# Editing a minibinder against a Micrococcales toxin

The target is a toxin from Micrococcales, or possibly one domain of it.

Target sequence: MSITWSSAAGKHGIARDEVIFAMSRAHLVVDPFGPRRAGRLRPPALYIGPSRSGTLEILAMHEPPRHIFVFHVMRLRHSTAAAVGYEGEGT

Starting minibinder: MRPRRLEEFSPEELGEFYGRLSEALPAEVLMELLGSGRRAPRPASAIRVRLRESPDGRAFVVVTDPDGRTYEVEVPAELARAYLAELRQ

Here is the predicted structure of the unmutated complex.
């Protein structure tokens, strides 16, 4: 398993160990998060999961067999929860 | 310069493209652009997506939400063209 991170993934000050925990214990995973295309490109996945900083939303690209590229991390926004029908109490 | 197809871009290039979109767009717009994964083949008219190139050579993905609000996100031109070509099939 290897995980790489965009600079934008650190923008909101959430530690990488919190992100890994949130992904491993996710309340919801939406994969694929986007229209599937013919060919080899896989759309990103959305994770909604717990952390010390509250419930997080995380976007990542999965590159088989064991590579994950995280490019978006922040506390769960109400708009994100509504868009995917997540009803957990992250406020 | 030969256009690359979307599948020919590196994960780093694609991640940076999606990263710029996720940074610039409200969550609702980003989610509609990327979809929910709920087997909907595509949003019928939830958002519109276009490419705009300025005279100075910069390229923007232009997203119009269901309320008519427009967002312009500067992205690498080659990647934007490949992405929109995939959307337009």
């Amino acid at each position: 398993m290897s995980i790489t991170w965009s600079s934008a993934a650190g923008k909101h000050g959430i530690a990488r160990d919190e992100v890994i925990f949130a992904m491993s214990r996710a309340h919801l995973v939406v994969d694929p998060f986007g229209p599937r295309r013919a060919g080899r490109l896989r759309p990103p996945a959305l994770y909604i999961g717990p952390s010390r900083s509250g419930t997080l939303e995380i976007l990542a690209m999965h590159e088989p067999p064991r590579h994950i590229f995280v490019f978006h991390v922040m506390r769960l926004r109400h708009s994100t929860a509504a868009a995917v029908g997540y009803e957990g109490e992250g406020t | 310069m030969r256009p690359r197809r979307l599948e020919e871009f590196s994960p780093e290039e694609l991640g940076e493209f999606y990263g710029r979109l996720s940074e610039a767009l409200p969550a609702e717009v980003l989610m509609e652009l990327l979809g929910s994964g709920r087997r909907a083949p595509r949003p019928a008219s939830a958002i519109r997506v276009r490419l705009r190139e300025s005279p100075d050579g910069r390229a923007f993905v232009v997203v119009t939400d269901p309320d008519g609000r427009t967002y312009e996100v500067e992205v690498p031109a080659e990647l934007a063209r490949a992405y929109l070509a995939e959307l337009r099939q």

All structures and outcomes here are computed predictions, and none has been tested experimentally.

## The binder's opening loop and two helices

Round 1. How does E7W, in the binder's opening loop, compare with the starting design?

Prediction: Computed binding goes up. E7 forms a hydrogen bond to the backbone of target R40, whereas W7 packs against that residue, probably because a broad aromatic ring suits arginine's long side chain. Binder F9, L14 and Y18 also gain contacts with target R42. This variant becomes the running best.

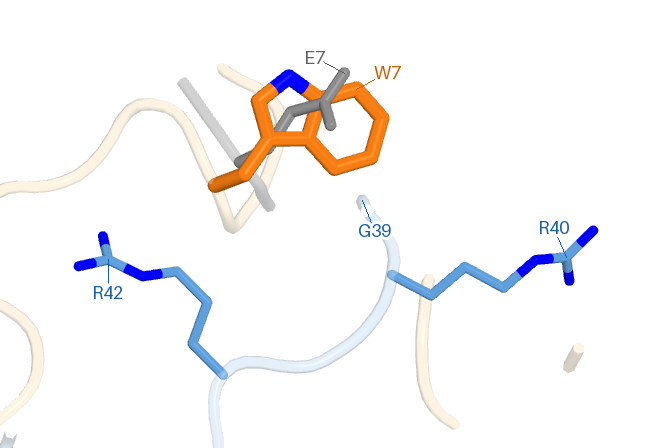
E7W beside target G39, R40 and R42, with the old side chain gray, the new one orange and target residues blue. These views use one predicted model apiece and draw its polar contacts as dashes; a bond that most other predictions lack is treated as absent in the text.

Round 2. What happens with L14R in helix 1 and M31R in helix 2?

Prediction: The pair scores above the running best and is kept. L14 lies against target R42 and M61. R14 packs on target L41 and M61 and adds a salt bridge to E63, so both its greasy stem and its charged tip find partners. M31 touches target F33, A83 and V84, while R31 keeps F33 and forms a hydrogen bond to the A83 backbone.

The pose also shifts. Binder E23 and S36 gain hydrogen bonds to target H12 and G39, while those to target R42 and H72 disappear. Neither edit can be credited alone.

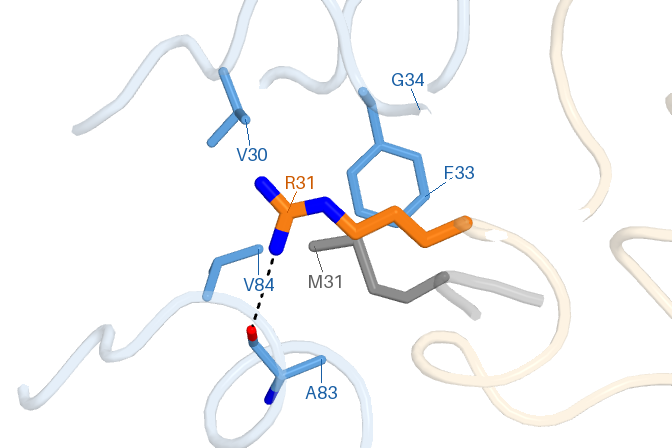
M31R with target V30, F33, G34, A83 and V84.

Round 3. How do G15A and S22A in helix 1 fare together with L79I and E86D in helix 3?

Prediction: Predicted affinity increases greatly, and all four edits carry forward. S22 rests on target H72, and A22 adds F71. Like G15, A15 only grazes target M61, F69 and F71, though it also brushes S6. Positions 79 and 86 have no lasting target contact before or after. Alanine may stabilize helix 1 while fitting closely against the target's nonpolar strands, but these modest contact changes do not fully explain the gain.

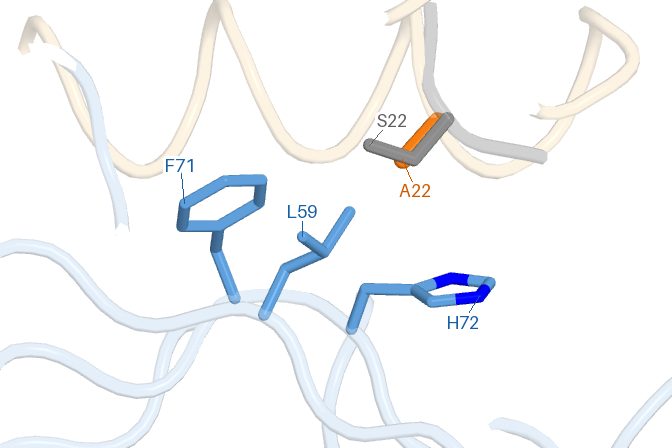
S22A with target L59, F71 and H72.

## Helix 1 and the target's strands

Round 4. What does Y18F do in helix 1?

Prediction: The variant is predicted to bind far worse, and the model cannot place it reliably. Y18 packs against target P44, M61 and F71. Phenylalanine keeps the ring and lacks only the hydroxyl, so that group appears to matter. Y18 shows no hydrogen bond to the target in the running best, however, so the contacts leave the reason open. Y18 stays.

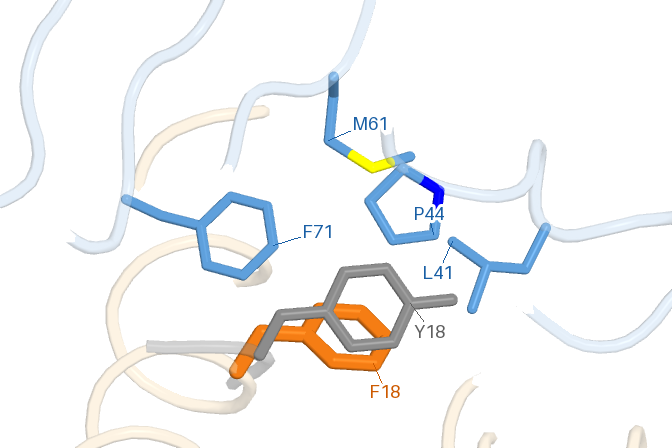
Y18F with target L41, P44, M61 and F71.

Round 5. How does R14Y, one helical turn away, compare?

Prediction: It scores far below the running best, with no dependable pose. Tyrosine could in principle cover target L41 and M61, but it cannot replace the salt bridge to E63. Lost charge and a stiffer, wider side chain are plausible causes. R14 is retained.

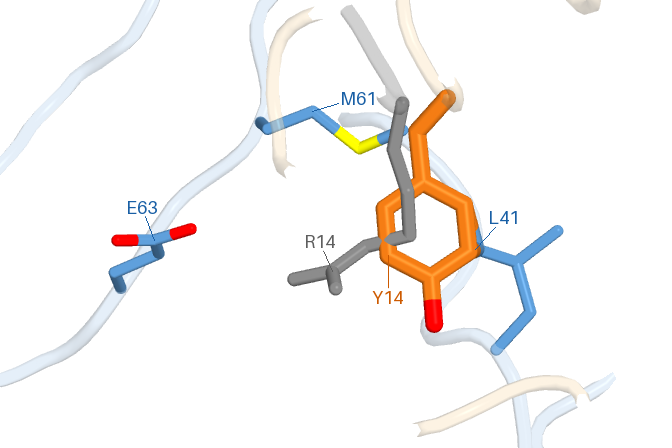
R14Y with target L41, M61 and E63.

## The target's long loop and its neighbors

Round 6. What follows from L33D at the end of helix 2 and L34Q in the next loop?

Prediction: Computed binding drops sharply, and the binder's placement becomes uncertain. L33 only skims target R37, but L34 packs against target F33 and P44 and makes a backbone hydrogen bond to R37. Polar glutamine probably suits that greasy patch poorly, though aspartate could also disturb the helix. The pair is discarded.

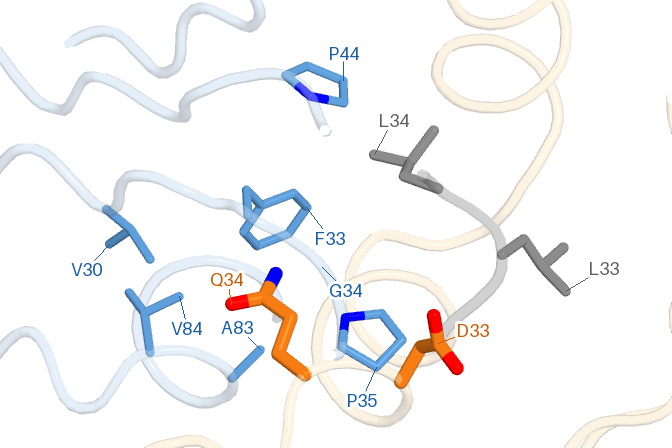
L34Q and L33D laid onto the earlier pose, near target F33, G34, P35 and P44.

Round 7. What is the effect of restoring three starting residues with W7E, A15G and R31M, while adding the loop edit P55S?

Prediction: This combination heavily underperforms in silico and is dropped. W7 packs on target R40 and L41, but E7 keeps only L41. G15 loses the light touch on target S6. M31 retains target F33 but gives up G34 and the hydrogen bond to A83. Position 55 has no steady contact either way.

Binder E32 and L34 also lose their backbone bonds to target R37, and a new salt bridge from binder D86 to target R40 evidently does not compensate. The result fits the earlier gains without isolating any one edit.

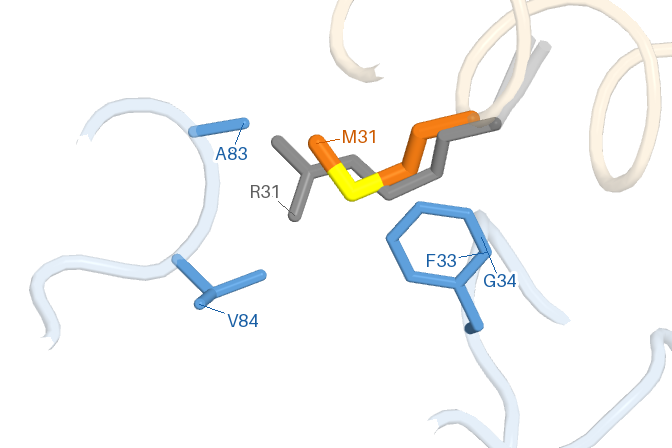
R31M with target F33, G34, A83 and V84.

Round 8. How do E16S and Y18F perform together in helix 1?

Prediction: Predicted affinity decreases steeply, and no trustworthy pose emerges. E16 packs on target S6 and S7, with hydrogen bonds to S7's side chain and backbone that a short serine might not reach. Since Y18F alone is already very costly, this round says little about position 16. Neither edit is kept.

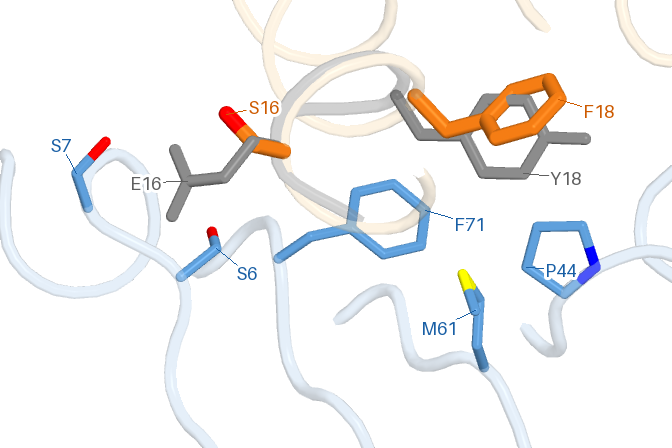
Y18F and E16S laid onto the earlier pose, with target S6, S7, P44, M61 and F71.

Round 9. What does G37A do in the loop after helix 2?

Prediction: The design is predicted to bind much worse and has no reliable placement. Binder G37 makes a backbone hydrogen bond to target R37. Alanine has the same backbone groups, so the likely problem is shape: glycine permits turns and close approaches that even a methyl group can hinder. G37 remains.

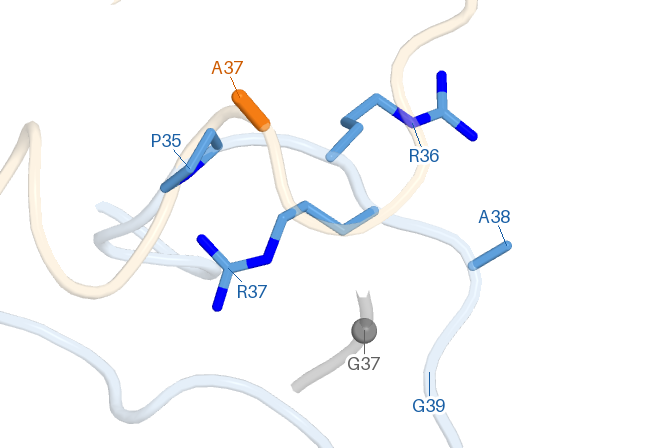
G37A laid onto the earlier pose, beside target P35, R36, R37, A38 and G39.

Round 10. What comes of E12Y in helix 1 with E32R in helix 2?

Prediction: The pair scores far below the running best and is set aside, its pose unresolved. E12 lies against target F69, and E32 bonds through its backbone to target R37. Tyrosine may crowd the first site, or arginine may be repelled by the positive charge at the second. These possibilities cannot be separated here.

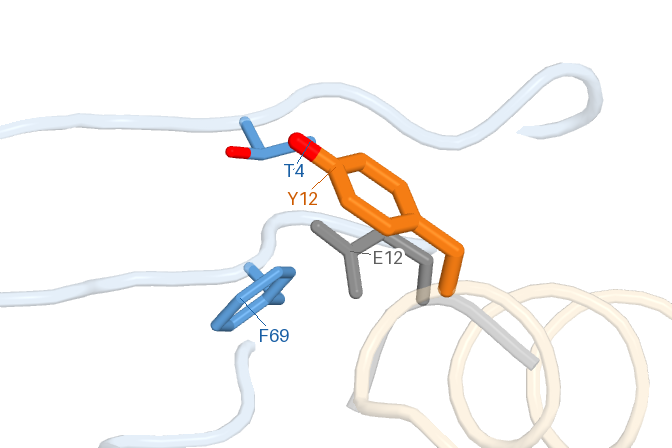
E12Y laid onto the earlier pose, with target T4 and F69.

Round 11. How does helix 2 respond to R31A and E32A?

Prediction: Computed binding falls a long way, so both edits are dropped. A31 still touches target F33 but loses G34 and the hydrogen bond to A83. A32 no longer holds target R37. Because that bond comes from the backbone, its loss suggests the segment has moved. Helix 1 changes too: binder A15 settles onto target F69, but E16 loses its packing on target S6 and its bond to the S7 backbone, and binder A22 leaves target F71.

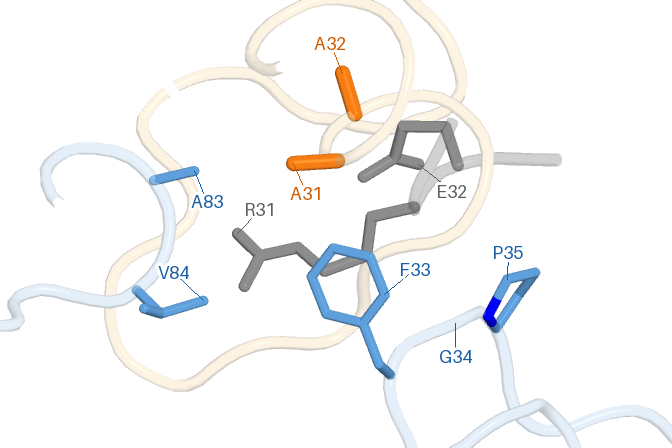
R31A and E32A with target F33, G34, P35, A83 and V84.

Round 12. What happens when P11R in helix 1 joins R31N, E32D and L34Y around the end of helix 2?

Prediction: Predicted affinity decreases sharply, and the model finds no convincing pose. P11 packs against target E63 and F69, and a nearby negative charge is not enough to make this arginine-bearing variant succeed. N31 may be too short to reach target A83, D32 may alter the backbone facing R37, and Y34 may be too large beside F33 and P44. The cause cannot be singled out, and none carries forward.

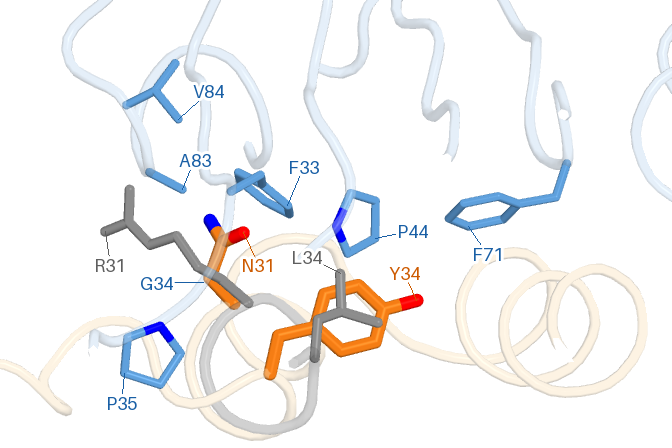
L34Y and R31N laid onto the earlier pose, near target F33, P44, A83 and V84.

Round 13. How do E28A in helix 2 and L34R in the following loop compare with the running best?

Prediction: They underperform badly in silico, leave the pose uncertain and are not kept. E28 only brushes target S79 and A83, which makes L34R the likelier cause: it would bring a charge to the nonpolar patch at target F33 and P44. Variants with glutamine, tyrosine and arginine at 34 all fare poorly, though each carries other edits.

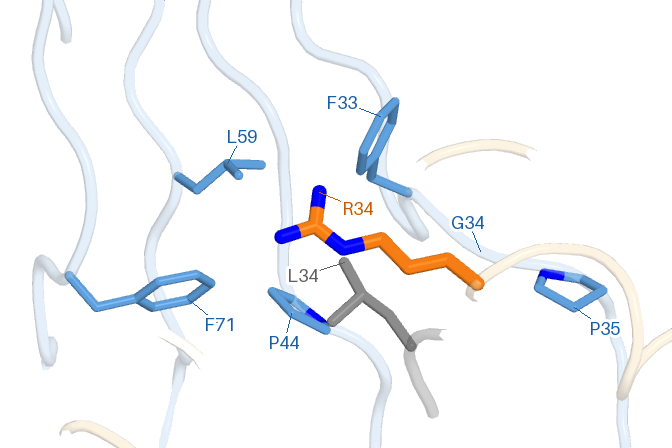
L34R laid onto the earlier pose, near target F33, P44, L59 and F71.

## Across the strands and the loop

Round 14. What is the outcome of A15D with Y18F in helix 1?

Prediction: This variant is predicted to bind far worse and is discarded. Both D15 and F18 pack on target F71, but position 18 loses P44 and M61. Binder W7, P11 and E12 lose target L41, E63 and F69, respectively, despite new contacts farther along the chain. Aspartate is probably uncomfortable on this greasy surface, although Y18F could account for the drop by itself.

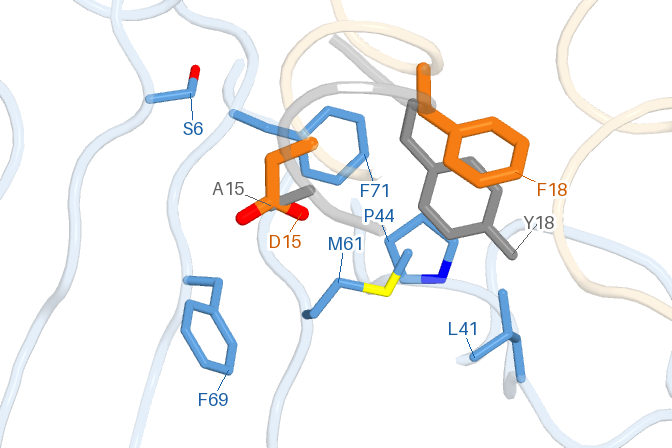
A15D and Y18F with target S6, L41, P44, M61, F69 and F71.

Round 15. How do A15Y in helix 1 and G35W in the loop after helix 2 fare?

Prediction: Computed binding goes down substantially, and the running best stands. Y15 presses on target M61, F69 and F71, which A15 only grazes. W35 packs on target P35 and R37, replacing G35's backbone bond to R37. Meanwhile, binder R14 loses target M61 and its salt bridge to E63, and binder P11 also leaves E63. The bulky rings seem to gain local packing by displacing their neighbors.

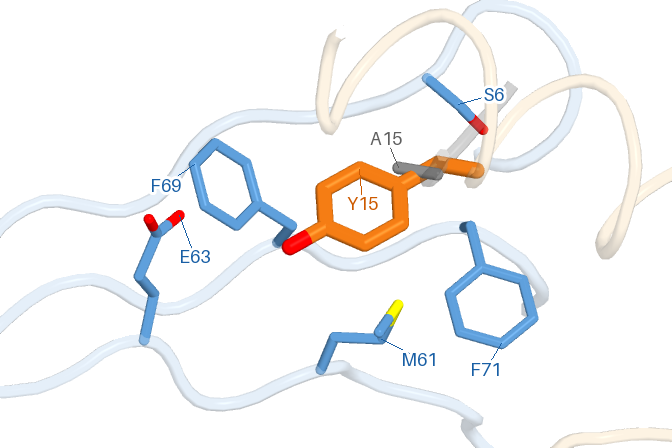
A15Y with target S6, M61, E63, F69 and F71.

Round 16. What follows from R31V in helix 2 and G37E in the next loop?

Prediction: The pair scores far below the running best and is dropped. V31 packs on target F33 and A83 but cannot make arginine's side-chain hydrogen bond. E37 merely brushes target R36 and loses the backbone bond to target R37. Binder E32 and L34 lose theirs too, and binder S36 releases the target R40 backbone. As with G37A, replacing glycine may distort the loop, though V31 could contribute.

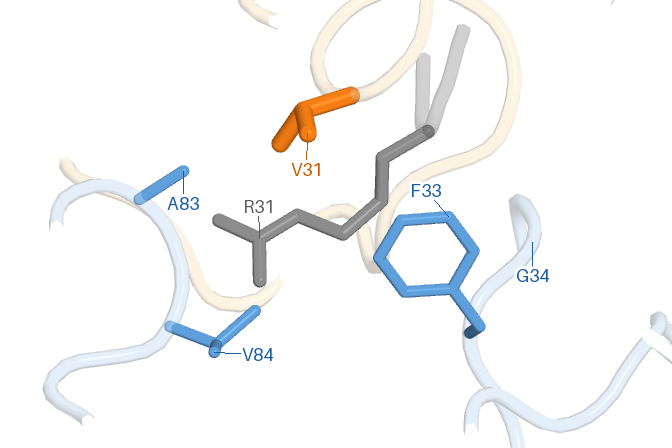
R31V with target F33, G34, A83 and V84.

## What the predictions favor

The best design overall comes from round 3 and carries E7W, L14R, G15A, S22A, M31R, L79I and E86D. It scores far above the start, and its interface is modelled with confidence.

Final sequence: MRPRRLWEFSPEERAEFYGRLAEALPAEVLRELLGSGRRAPRPASAIRVRLRESPDGRAFVVVTDPDGRTYEVEVPAEIARAYLADLRQ

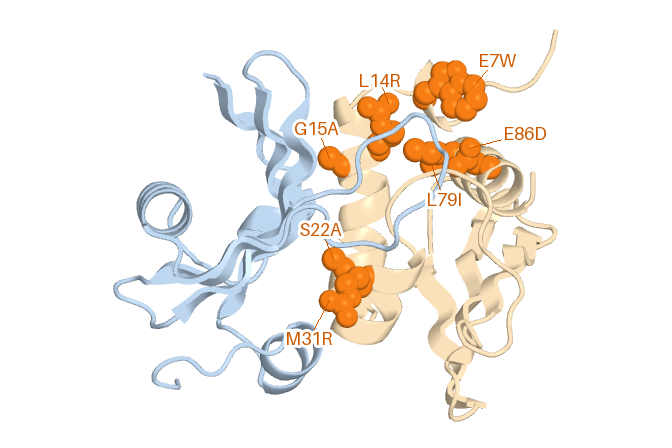
The whole final complex, with the target pale blue, the binder pale orange and side chains that differ from the start as orange spheres.

On the target's strands, the predictions favor a closely fitting helix: tyrosine at binder position 18 against M61 and F71, small alanines at 15 and 22, and arginine at 14 reaching E63. Binder E16 and E23 add hydrogen bonds to target S7, H12 and H72, though neither is tested alone.

Along the target's long loop, they favor tryptophan at 7 against R40 and L41, leucine at 34 against F33 and P44, and arginine at 31 spanning F33 and the A83 backbone. Binder positions 32, 34, 35 and 37 hold target R37 through their backbones, with glycine preferred at 37.

The clearest edits to avoid are Y18F, R14Y and G37A, each very costly alone in the predictions. Combined edits also argue against bulk or charge at 15, bulk at 35, polar or larger residues at 34, and shorter side chains at 31.